# An antibody Fv at the charged helical surface of NIF3

The surface covered by this antibody Fv lay on NGG1p interacting factor NIF3 from Candidatus Gottesmanbacteria. It comprised a helix bearing both acidic and basic side chains, the loop leading into it, the end of a second helix, and parts of neighbouring strands and loops.

Target sequence: MYKFFVFCPRDEKIVEQIIHTASQAGAGTVGKYTHCAFITEGHGTWYPLPGAEPTIGKVRELSKEEEVRIEMECPKEKMQKVFEAVRKVHPYDKISIDAFSIERFE

Starting binder: VH: EVQLVQSGAEVKKPGESLRISCKGSGYDFTSFYMEWVRQMPGKGLEWMGDIMTRNSYPNYSPSFQGHVTISADKSISTAYLQWSSLKASDTAMYYCARDDYEEGGAFDYWGQGTLVTVSS VL: DIVMTQTPLSLPVTPGEPASISCKSSQSLFSFIFNDNLLTWYLQKPGQSPQLLIYWASERFSGVPDRFSGSGSGTDFTLKISRVEAEDVGVYYCQNTRGIIYTFGQGTKLEIK

Predicted complex (target, then binder):
């Protein structure tokens, strides 16, 4: 099992779309429940360097935006399919997803 | 100033294809969804779908899935609604509207509408 | 899909009197992301495009007169006009904007009698 996080803008449609498409690709199933996710609100910061093409913000200016962190889990063999599904609906032109290997206790 | 300008009225026959447009100006086109709304003659508003203009990812109402295509060309700040094969029941007024996600789905600016008439 | 039901569908009013329109949803419109209800009200005056009145169930859009107010939560919402004026004639729509699929109510036609 992997645990992974997706960061996105604080937008109801974006959050629901990411959870839905990740779930259809195999994430978020815990027992008999689907679309399982934990949602944390916060702020992201970044400083685009020369040559960057920022989705939000300006080159050489510190950016701070309200964001949501979506936490889900999935089987390891599904992770690549989940990433491709999330990438298609994500508003940012370039994303990455970090995943942690976990042990499930039941 | 924010403006949404739609393409002109269309008169078509059943089976023909059609693409109508909505051009946004006076704002950052890629920071908003573009929404499409149908209003049949004498009827209420129907949400057809939208598009996330930054990545061109569309969402459709189940009633319109597979019947219409929503697209955008962000290089010219324009969204499109198109049919591959029109039906007489597609006769309606079609509106585009801008949707600011920070307002939780509030359509704050609307186009003037495009009247589409489909008749034999 | 969340079904939106407006009542009444036709609302004749005397100028200067209050008016009230009910909108009920088949599911809660509360958003944990916004910590508010994602219910929007529009007015379509005769021959015009719709215009935004209220968002988040109760927030007046810029330039909307304060005689318009929205209230409610969960599944039950109300638009009130404290004193109806001739320019308020048109069709009022509520809209669910929670989630991916949006839905409009049937519309309420407000007329001067």
């Amino acid at each position: 099992m992997y645990k992974f996080f997706v960061f996105c803008p604080r937008d109801e449609k974006i959050v629901e779309q990411i959870i839905h498409t990740a779930s259809q690709a195999g994430a978020g199933t815990v027992g008999k429940y689907t679309h399982c996710a934990f949602i944390t609100e916060g702020h992201g910061t970044w400083y685009p360097l020369p040559g960057a093409e920022p989705t939000i913000g300006k080159v050489r200016e510190l950016s701070k935006e309200e964001e949501v962190r979506i936490e889900m889990e999935c089987p390891k063999e599904k992770m690549q399919k989940v990433f491709e599904a999330v990438r298609k609906v994500h508003p940012y032109d370039k994303i990455s997803i970090d995943a942690f290997s976990i042990e499930r206790f039941e | 100033e924010v403006q949404l300008v739609q393409s002109g009225a269309e008169v078509k026959k059943p089976g023909e294809s059609l693409r109508i447009s909505c051009k946004g100006s006076g704002y950052d086109f890629t920071s908003f969804y573009m929404e499409w709304v149908r209003q049949m003659p004498g009827k209420g508003l129907e949400w057809m779908g939208d598009i996330m203009t930054r990545n061109s990812y569309p969402n459709y109402s189940p009633s319109f899935q597979g019947h219409v295509t929503i697209s955008a060309d962000k290089s010219i700040s324009t969204a499109y609604l198109q049919w591959s094969s029109l039906k007489a029941s597609d006769t309606a007024m079609y509106y585009c509207a801008r949707d600011d996600y920070e307002e939780g789905g509030a359509f704050d600016y609307w186009g003037q509408g495009t009247l589409v008439t489909v008749s034999s | 899909d969340i079904v939106m039901t407006q009542t009444p569908l036709s609302l004749p009013v005397t100028p200067g009197e209050p008016a009230s329109i009910s909108c009920k949803s088949s599911q809660s419109l509360f958003s944990f992301i916004f910590n508010d209800n994602l219910l929007t009200w529009y007015l379509q005056k005769p021959g015009q495009s719709p215009q935004l009145l209220i968002y988040w169930a109760s927030e007046r859009f810029s330039g909307v007169p304060d005689r318009f107010s929205g209230s409610g939560s969960g599944t039950d919402f109300t638009l009130k006009i404290s004193r109806v004026e001739a320019e308020d004639v048109g069709v009022y729509y509520c809209q669910n904007t929670r989630g991916i699929i949006y839905t409009f109510g049937q519309g309420t036609k407000l007329e001067i009698k």

All structures and binding outcomes described here were computed, and none was measured. Residues were numbered sequentially along each chain, not by an antibody scheme. Each variant was made from, and compared with, the best design up to that point, called the parent sequence.

## The loops around target Glu12 and Lys13

Next to the parent sequence, the variant with heavy-chain Tyr33 to Asp and light-chain Tyr102 to Gly was predicted to bind far worse. Both tyrosines had rested against target Lys13, with the heavy-chain one hydrogen bonding to target Asp11 and the light-chain one to the lysine itself. The variant could not be placed reliably on the target. Removing both rings plausibly uncovered the lysine's hydrocarbon stem, although their separate roles were unresolved.

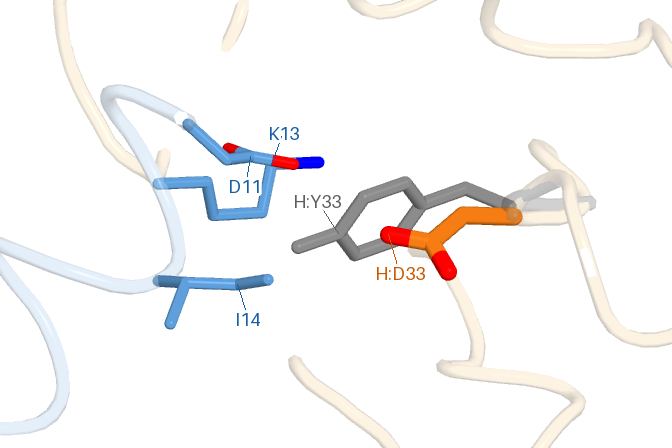
Heavy-chain Tyr33 to Asp, overlaid on the parent pose, with the old side chain gray, the new one orange, and target Asp11, Lys13 and Ile14 blue. Only one of the repeated predictions is pictured each time, with dashes for its possible hydrogen bonds; a bond that most other predictions lack is treated as absent in the text.

The binder was altered by light-chain Leu38 to His and Gly99 to Ile, and its modelled grip was greatly loosened. The leucine had touched target Glu12, to which the glycine backbone had hydrogen bonded. No dependable pose emerged. A branched side chain might have crowded that close backbone approach, but the histidine could also have been responsible.

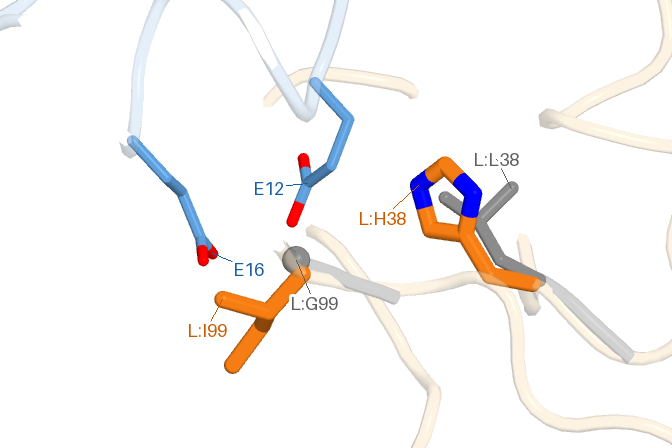
Light-chain Gly99 to Ile and Leu38 to His, overlaid on the parent pose near target Glu12 and Glu16.

The binder bearing heavy-chain Met52 to Ala and light-chain Gly99 to Tyr was expected to engage the target much less tightly than the parent sequence. The methionine had covered target Ile14 and Pro91, a nonpolar patch that alanine would struggle to reach, while tyrosine added bulk where the backbone met target Glu12. Either could have mattered, and the binding geometry remained uncertain.

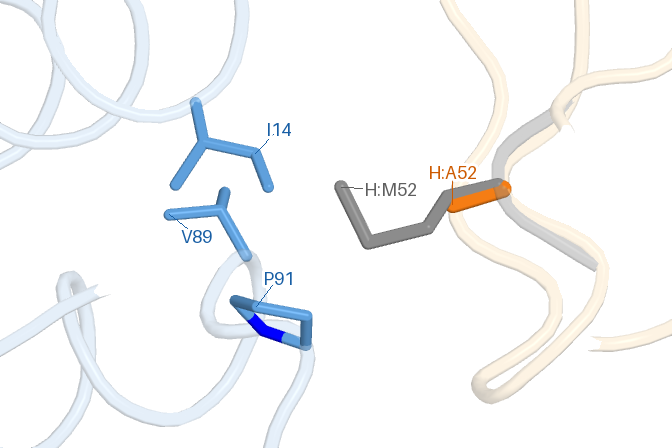
Heavy-chain Met52 to Ala, superimposed on the parent pose beside target Ile14, Val89 and Pro91.

The computed outcome of heavy-chain Arg54 to Tyr with light-chain Ile100 to Thr was a large loss of binding. The arginine had lain against target Thr55 and hydrogen bonded to its backbone, and the isoleucine had contacted target Glu16 and Gln17. Without a trustworthy pose, loss of the arginine's reach or the isoleucine's nonpolar surface could only be suspected. The starting design remained the parent sequence.

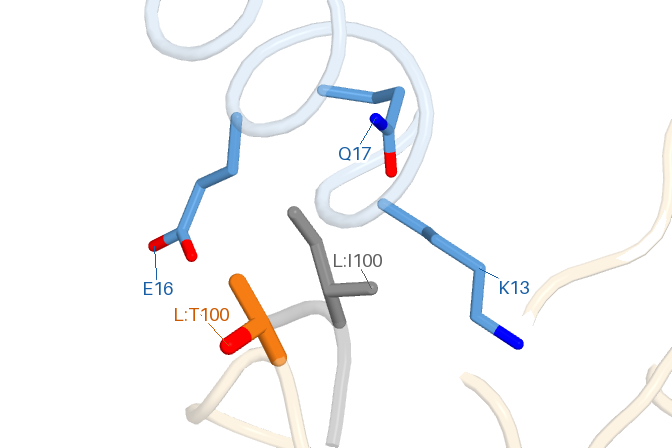
Light-chain Ile100 to Thr, overlaid on the parent pose near target Lys13, Glu16 and Gln17.

## The Arg10–Asp11 loop and the two target helices

Compared with the parent sequence, the variant with heavy-chain Tyr101 to Ser and light-chain Ile33 to Leu was predicted to bind better. The tyrosine had leaned on target Pro9 and Asp11, whereas serine offered the Asp11 carboxylate a hydrogen bond. Leucine preserved the backbone hydrogen bond to target Arg10 but exchanged contacts with target Val15 and Ile39 for one with Glu41.

Nearby, heavy-chain Asp99 gained a salt bridge to target Lys13, and heavy-chain Tyr33 lost its hydrogen bond to target Asp11. The smaller serine may have let its loop settle against these charges, though this pair alone could not assign the credit. Both substitutions were carried forward.

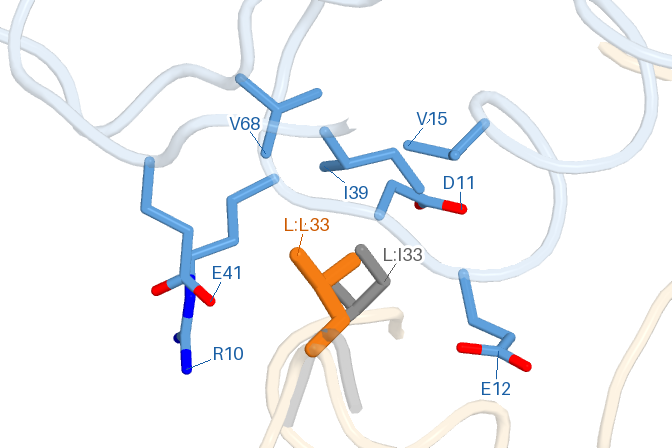
Light-chain Ile33 to Leu among target Arg10, Val15, Ile39 and Glu41.

Heavy-chain Tyr57 to Ala and light-chain Leu38 to Gly were introduced together, and the modelled grip stayed about as it was. Alanine only grazed target Lys88, where tyrosine had covered both Lys88 and Val89, and glycine gave up the contact with target Glu12. Elsewhere, light-chain Arg98 gained a salt bridge to target Glu16, and light-chain Ile100 reached target Lys13. The lost packing was apparently either dispensable or compensated. Neither substitution was kept.

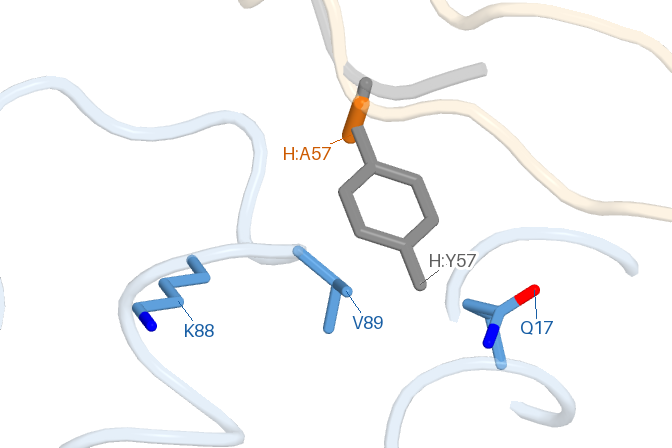
Heavy-chain Tyr57 to Ala beside target Gln17, Lys88 and Val89.

The binder bearing heavy-chain Met52 to Trp and light-chain Ser31 to His was predicted to engage far less tightly than the parent sequence. The flexible methionine had fitted against target Ile14 and Pro91, and the small serine had hydrogen bonded to target Glu12. A rigid ring might have been too bulky at either site, but there was no reliable pose in which to check.

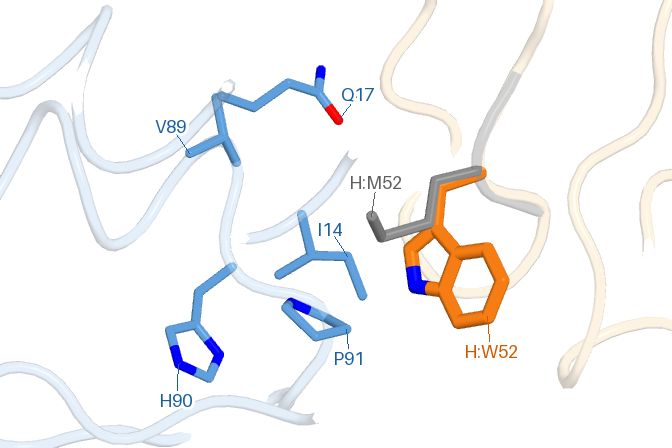
Heavy-chain Met52 to Trp, superimposed on the parent pose near target Ile14, Val89, His90 and Pro91.

The outcome of light-chain Ile100 to Asp alone was a large loss in predicted engagement. Isoleucine had lain across target Glu16 and Gln17. Although the variant found no convincing placement, the chemistry suggested two penalties: aspartate removed nonpolar surface, and it would have brought a negative charge next to the target's glutamate.

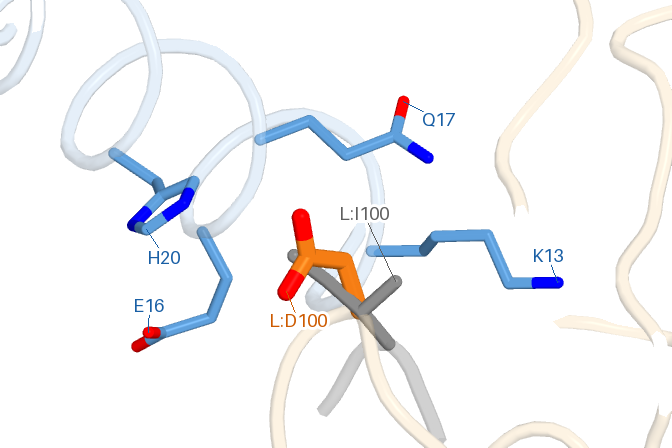
Light-chain Ile100 to Asp with target Lys13, Glu16, Gln17 and His20.

## The light-chain side of the interface

Next to the parent sequence, the variant with light-chain Phe32 to Met and Tyr102 to Lys was computed to bind worse. Methionine, like phenylalanine, merely brushed target Glu41. The new lysine, however, replaced a ring and a hydrogen bond at target Lys13 with a nearby positive charge. Repulsion was the likelier explanation, though it was not tested separately.

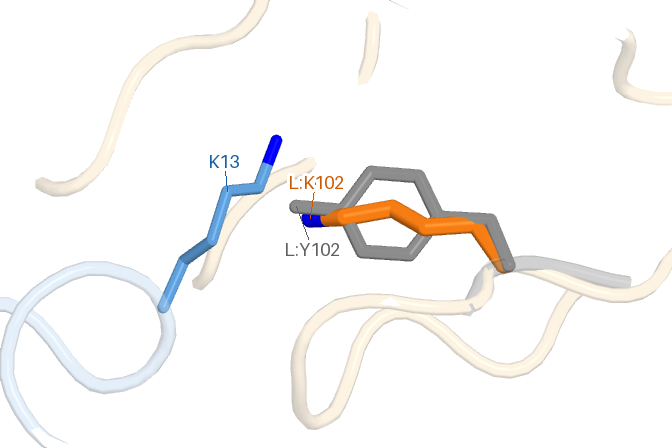
Light-chain Tyr102 to Lys beside target Lys13.

The binder was altered by light-chain Phe34 to Tyr, which tightened its predicted grip. Phenylalanine had contacted target Arg10, Asp11 and Glu12. Tyrosine retained the latter two and added a hydrogen bond to the Glu12 backbone, while light-chain Leu33 also came against that glutamate. The extra hydroxyl probably satisfied a backbone polar group while preserving most of the ring's packing, outweighing the packing lost between heavy-chain Ser101 and target Asp11. This substitution joined the parent sequence.

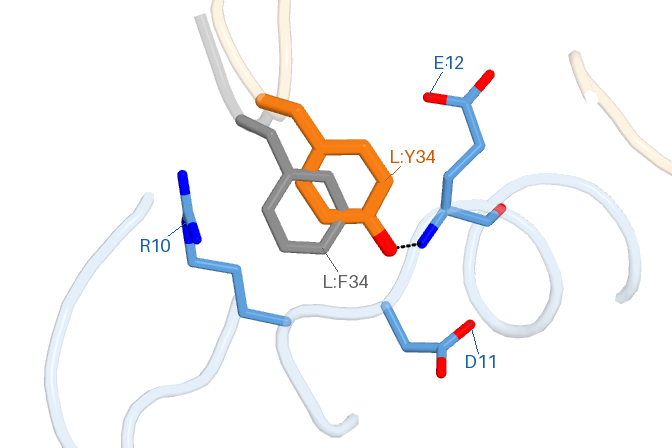
Light-chain Phe34 to Tyr against target Arg10, Asp11 and Glu12.

The binder bearing the reversion light-chain Leu33 to Ile was expected to engage about as tightly as the parent sequence. Both isomers touched target Arg10, Asp11 and Glu12 and hydrogen bonded to Arg10 through their backbone. Isoleucine reached target Val15 and Ile39 in place of Glu41. Their equivalence suggested that heavy-chain Ser101 had supplied the earlier paired gain. Leucine stayed.

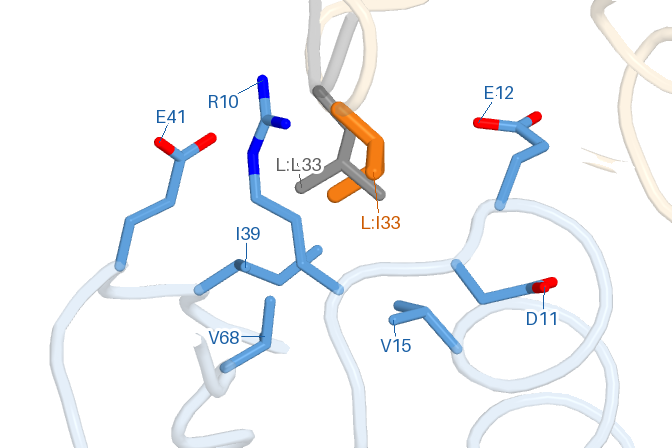
Light-chain Leu33 to Ile among target Arg10, Glu12, Val15, Ile39 and Glu41.

The modelled outcome of light-chain Arg98 to Pro with Tyr102 to Leu was essentially no change in binding. Proline settled against target Glu12, which arginine had only skimmed, while leucine made no lasting contact to replace those at target Lys13. Light-chain Gly99 lost its hydrogen bond to target Glu12, and heavy-chain Asn59 gained one to target Gln17. Gains may have balanced losses, so the tyrosine was replaceable in this setting. The pair was not adopted.

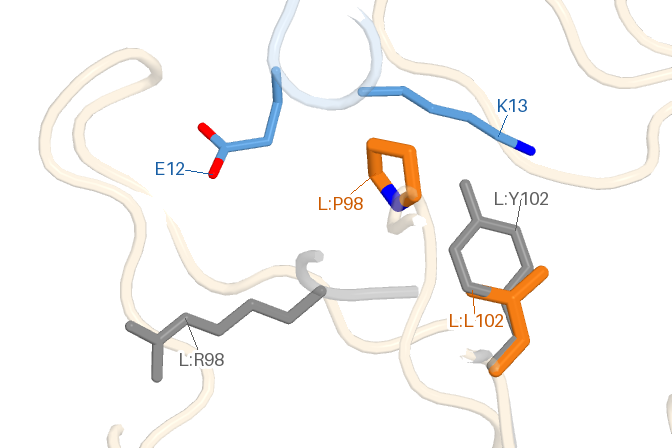
Light-chain Arg98 to Pro and Tyr102 to Leu near target Glu12 and Lys13, with the parent laid onto the variant's pose.

## The Lys13 pocket and its rim

Compared with the parent sequence, the variant with heavy-chain Tyr33 to Phe and Glu102 to Gly was predicted to bind better. The tyrosine, no longer hydrogen bonded to the target, had touched only Lys13, whereas phenylalanine spread across target Lys13, Ile14 and Gln17. The glutamate had made no stable contact, but the glycine backbone hydrogen bonded to target Asp11. Heavy-chain Ser101 also met target Lys13, although heavy-chain Met52 left target Ile14 and light-chain Leu38 left target Glu12.

Shedding an unused hydroxyl may have improved the ring's fit, and removing a carboxylate may have eased the approach to the target's aspartate. Both substitutions were carried forward, with their individual shares unknown.

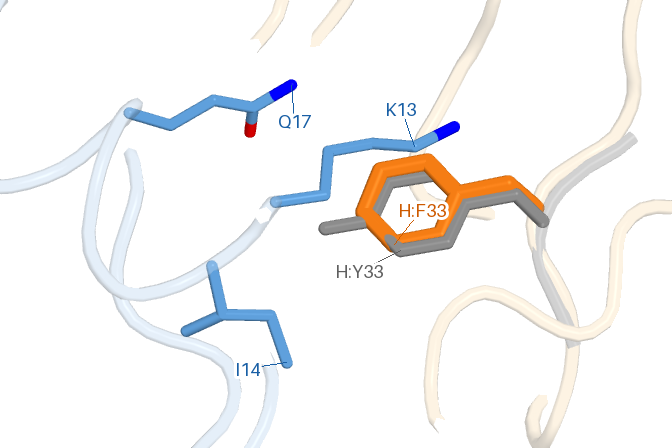
Heavy-chain Tyr33 to Phe against target Lys13, Ile14 and Gln17.

The binder was altered by light-chain Asn35 to Arg and Arg98 to Lys, leaving its computed grip much the same. The asparagine had lacked a regular partner. Its replacement formed a salt bridge with target Glu41 but also approached target Arg10, so attraction and repulsion may have cancelled. The lysine remained as marginal to target Glu12 as its predecessor. The parent sequence was retained.

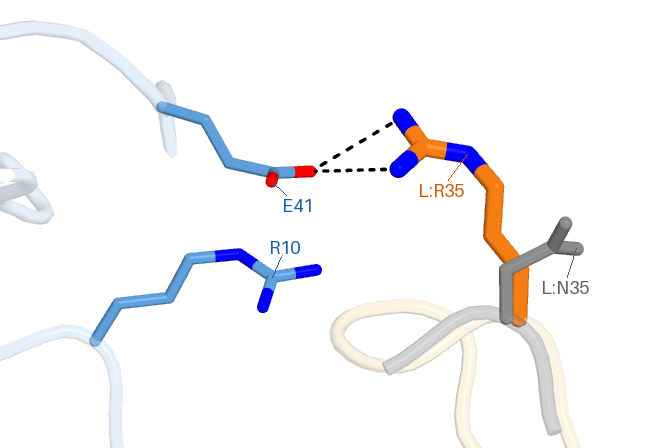
Light-chain Asn35 to Arg near target Arg10 and Glu41.

The binder bearing light-chain Tyr102 to His was predicted to engage less tightly than the parent sequence. The shorter ring scarcely reached target Lys13, losing both packing and the hydrogen bond. Light-chain Gly99 also lost its bond to target Glu12, light-chain Ile100 left target His20, and heavy-chain Tyr57 left target Lys88. Because the leucine variant had surrendered the same Lys13 and Glu12 bonds without penalty, the wider loss of packing, or the absence of the accompanying proline, might have made the difference.

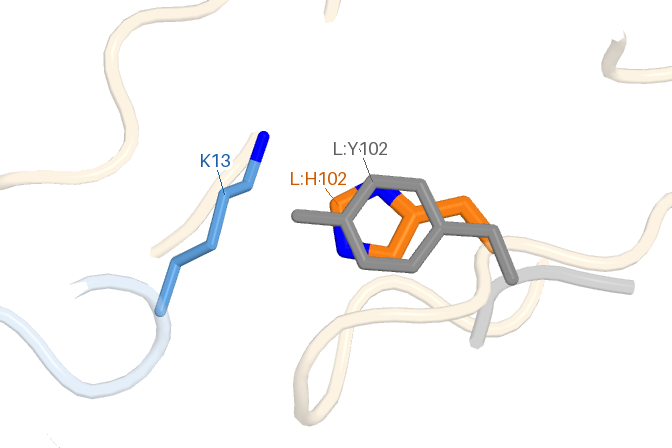
Light-chain Tyr102 to His beside target Lys13.

The outcome of light-chain Arg98 to Lys with Ile100 to Phe was no appreciable change in modelled engagement. Phenylalanine covered target Glu16, Gln17 and His20 just as isoleucine had, suggesting that this helix face accepted either large nonpolar group. The lysine again hardly met target Glu12. Light-chain Tyr102 lost its hydrogen bond to target Lys13 without evident net cost. Neither substitution was kept.

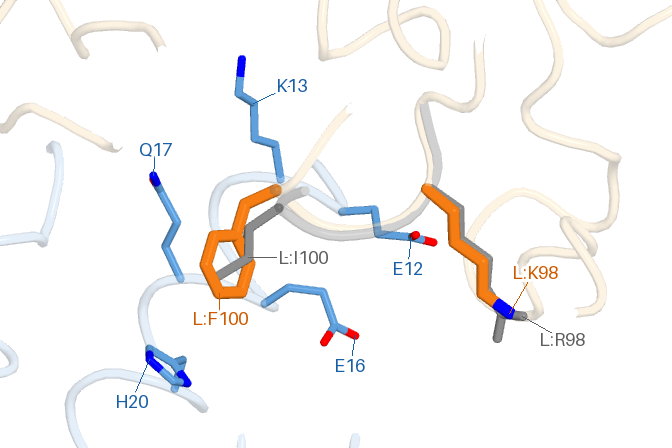
Light-chain Ile100 to Phe and Arg98 to Lys along target Glu12, Lys13, Glu16, Gln17 and His20.

Next to the parent sequence, the variant with heavy-chain Met52 to Leu and light-chain Leu33 to Tyr was predicted to bind worse. The new leucine preserved contact with target Pro91. The tyrosine kept the backbone bond to target Arg10 but shifted its packing from Arg10, Asp11 and Glu41 to Val15, Ile39 and Val68. Light-chain Tyr34 lost contact with target Asp11, while light-chain Arg98 gained a salt bridge to target Glu12. Poorer coverage of the target loop was a possible cause, but neither substitution was isolated.

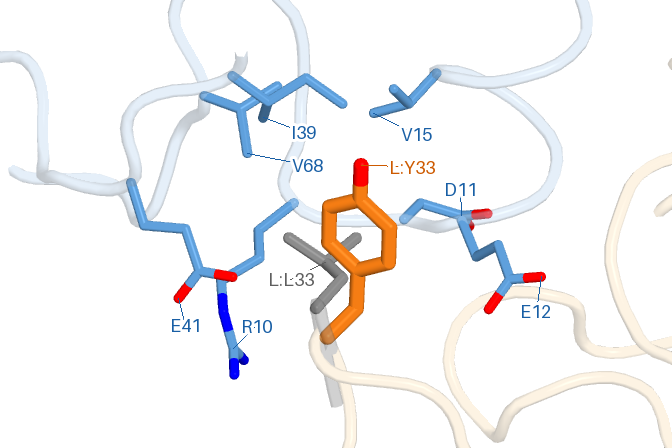
Light-chain Leu33 to Tyr among target Arg10, Asp11, Val15, Ile39, Glu41 and Val68.

## The interface as a whole

The best design combined heavy-chain Tyr33 to Phe, Tyr101 to Ser and Glu102 to Gly with light-chain Ile33 to Leu and Phe34 to Tyr. It was predicted to bind far better than the starting design, and its interface was modelled with confidence.

Best design: VH: EVQLVQSGAEVKKPGESLRISCKGSGYDFTSFFMEWVRQMPGKGLEWMGDIMTRNSYPNYSPSFQGHVTISADKSISTAYLQWSSLKASDTAMYYCARDDSGEGGAFDYWGQGTLVTVSS VL: DIVMTQTPLSLPVTPGEPASISCKSSQSLFSFLYNDNLLTWYLQKPGQSPQLLIYWASERFSGVPDRFSGSGSGTDFTLKISRVEAEDVGVYYCQNTRGIIYTFGQGTKLEIK

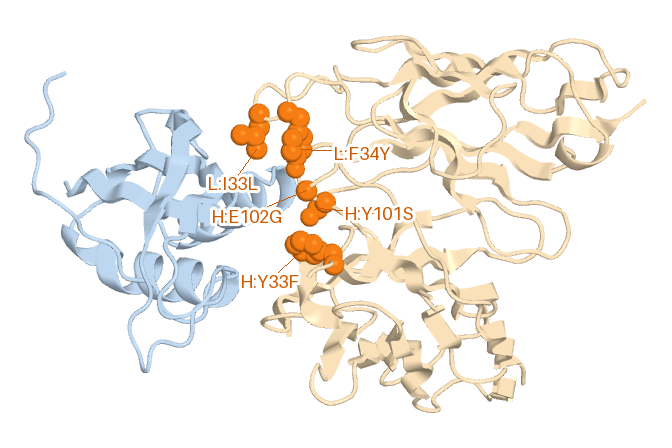
The whole complex, with the target pale blue, the binder pale orange and side chains that differed from the start shown as orange spheres.

The predictions favored a binder centred on target Asp11, Glu12 and Lys13. Acidic heavy-chain Glu35, Asp50 and Asp99 met the lysine's charge, while the rings of heavy-chain Phe33 and light-chain Tyr102 lay against it. Small residues, heavy-chain Ser101 and Gly102, hydrogen bonded to the aspartate. Light-chain Ser31, Tyr34 and Gly99 did the same for the glutamate, with that tyrosine providing the only gain from a lone substitution.

Around this centre, the predictions favored leucine or isoleucine at light-chain position 33 and a large nonpolar side chain at light-chain position 100. They disfavored like charges beside target Lys13 or Glu16, and histidine at light-chain position 102, while an added salt bridge at the mixed-charge rim brought no benefit. Keeping heavy-chain Met52 and light-chain Gly99 also appeared prudent, since every variant that replaced either fared worse, although each carried a second substitution.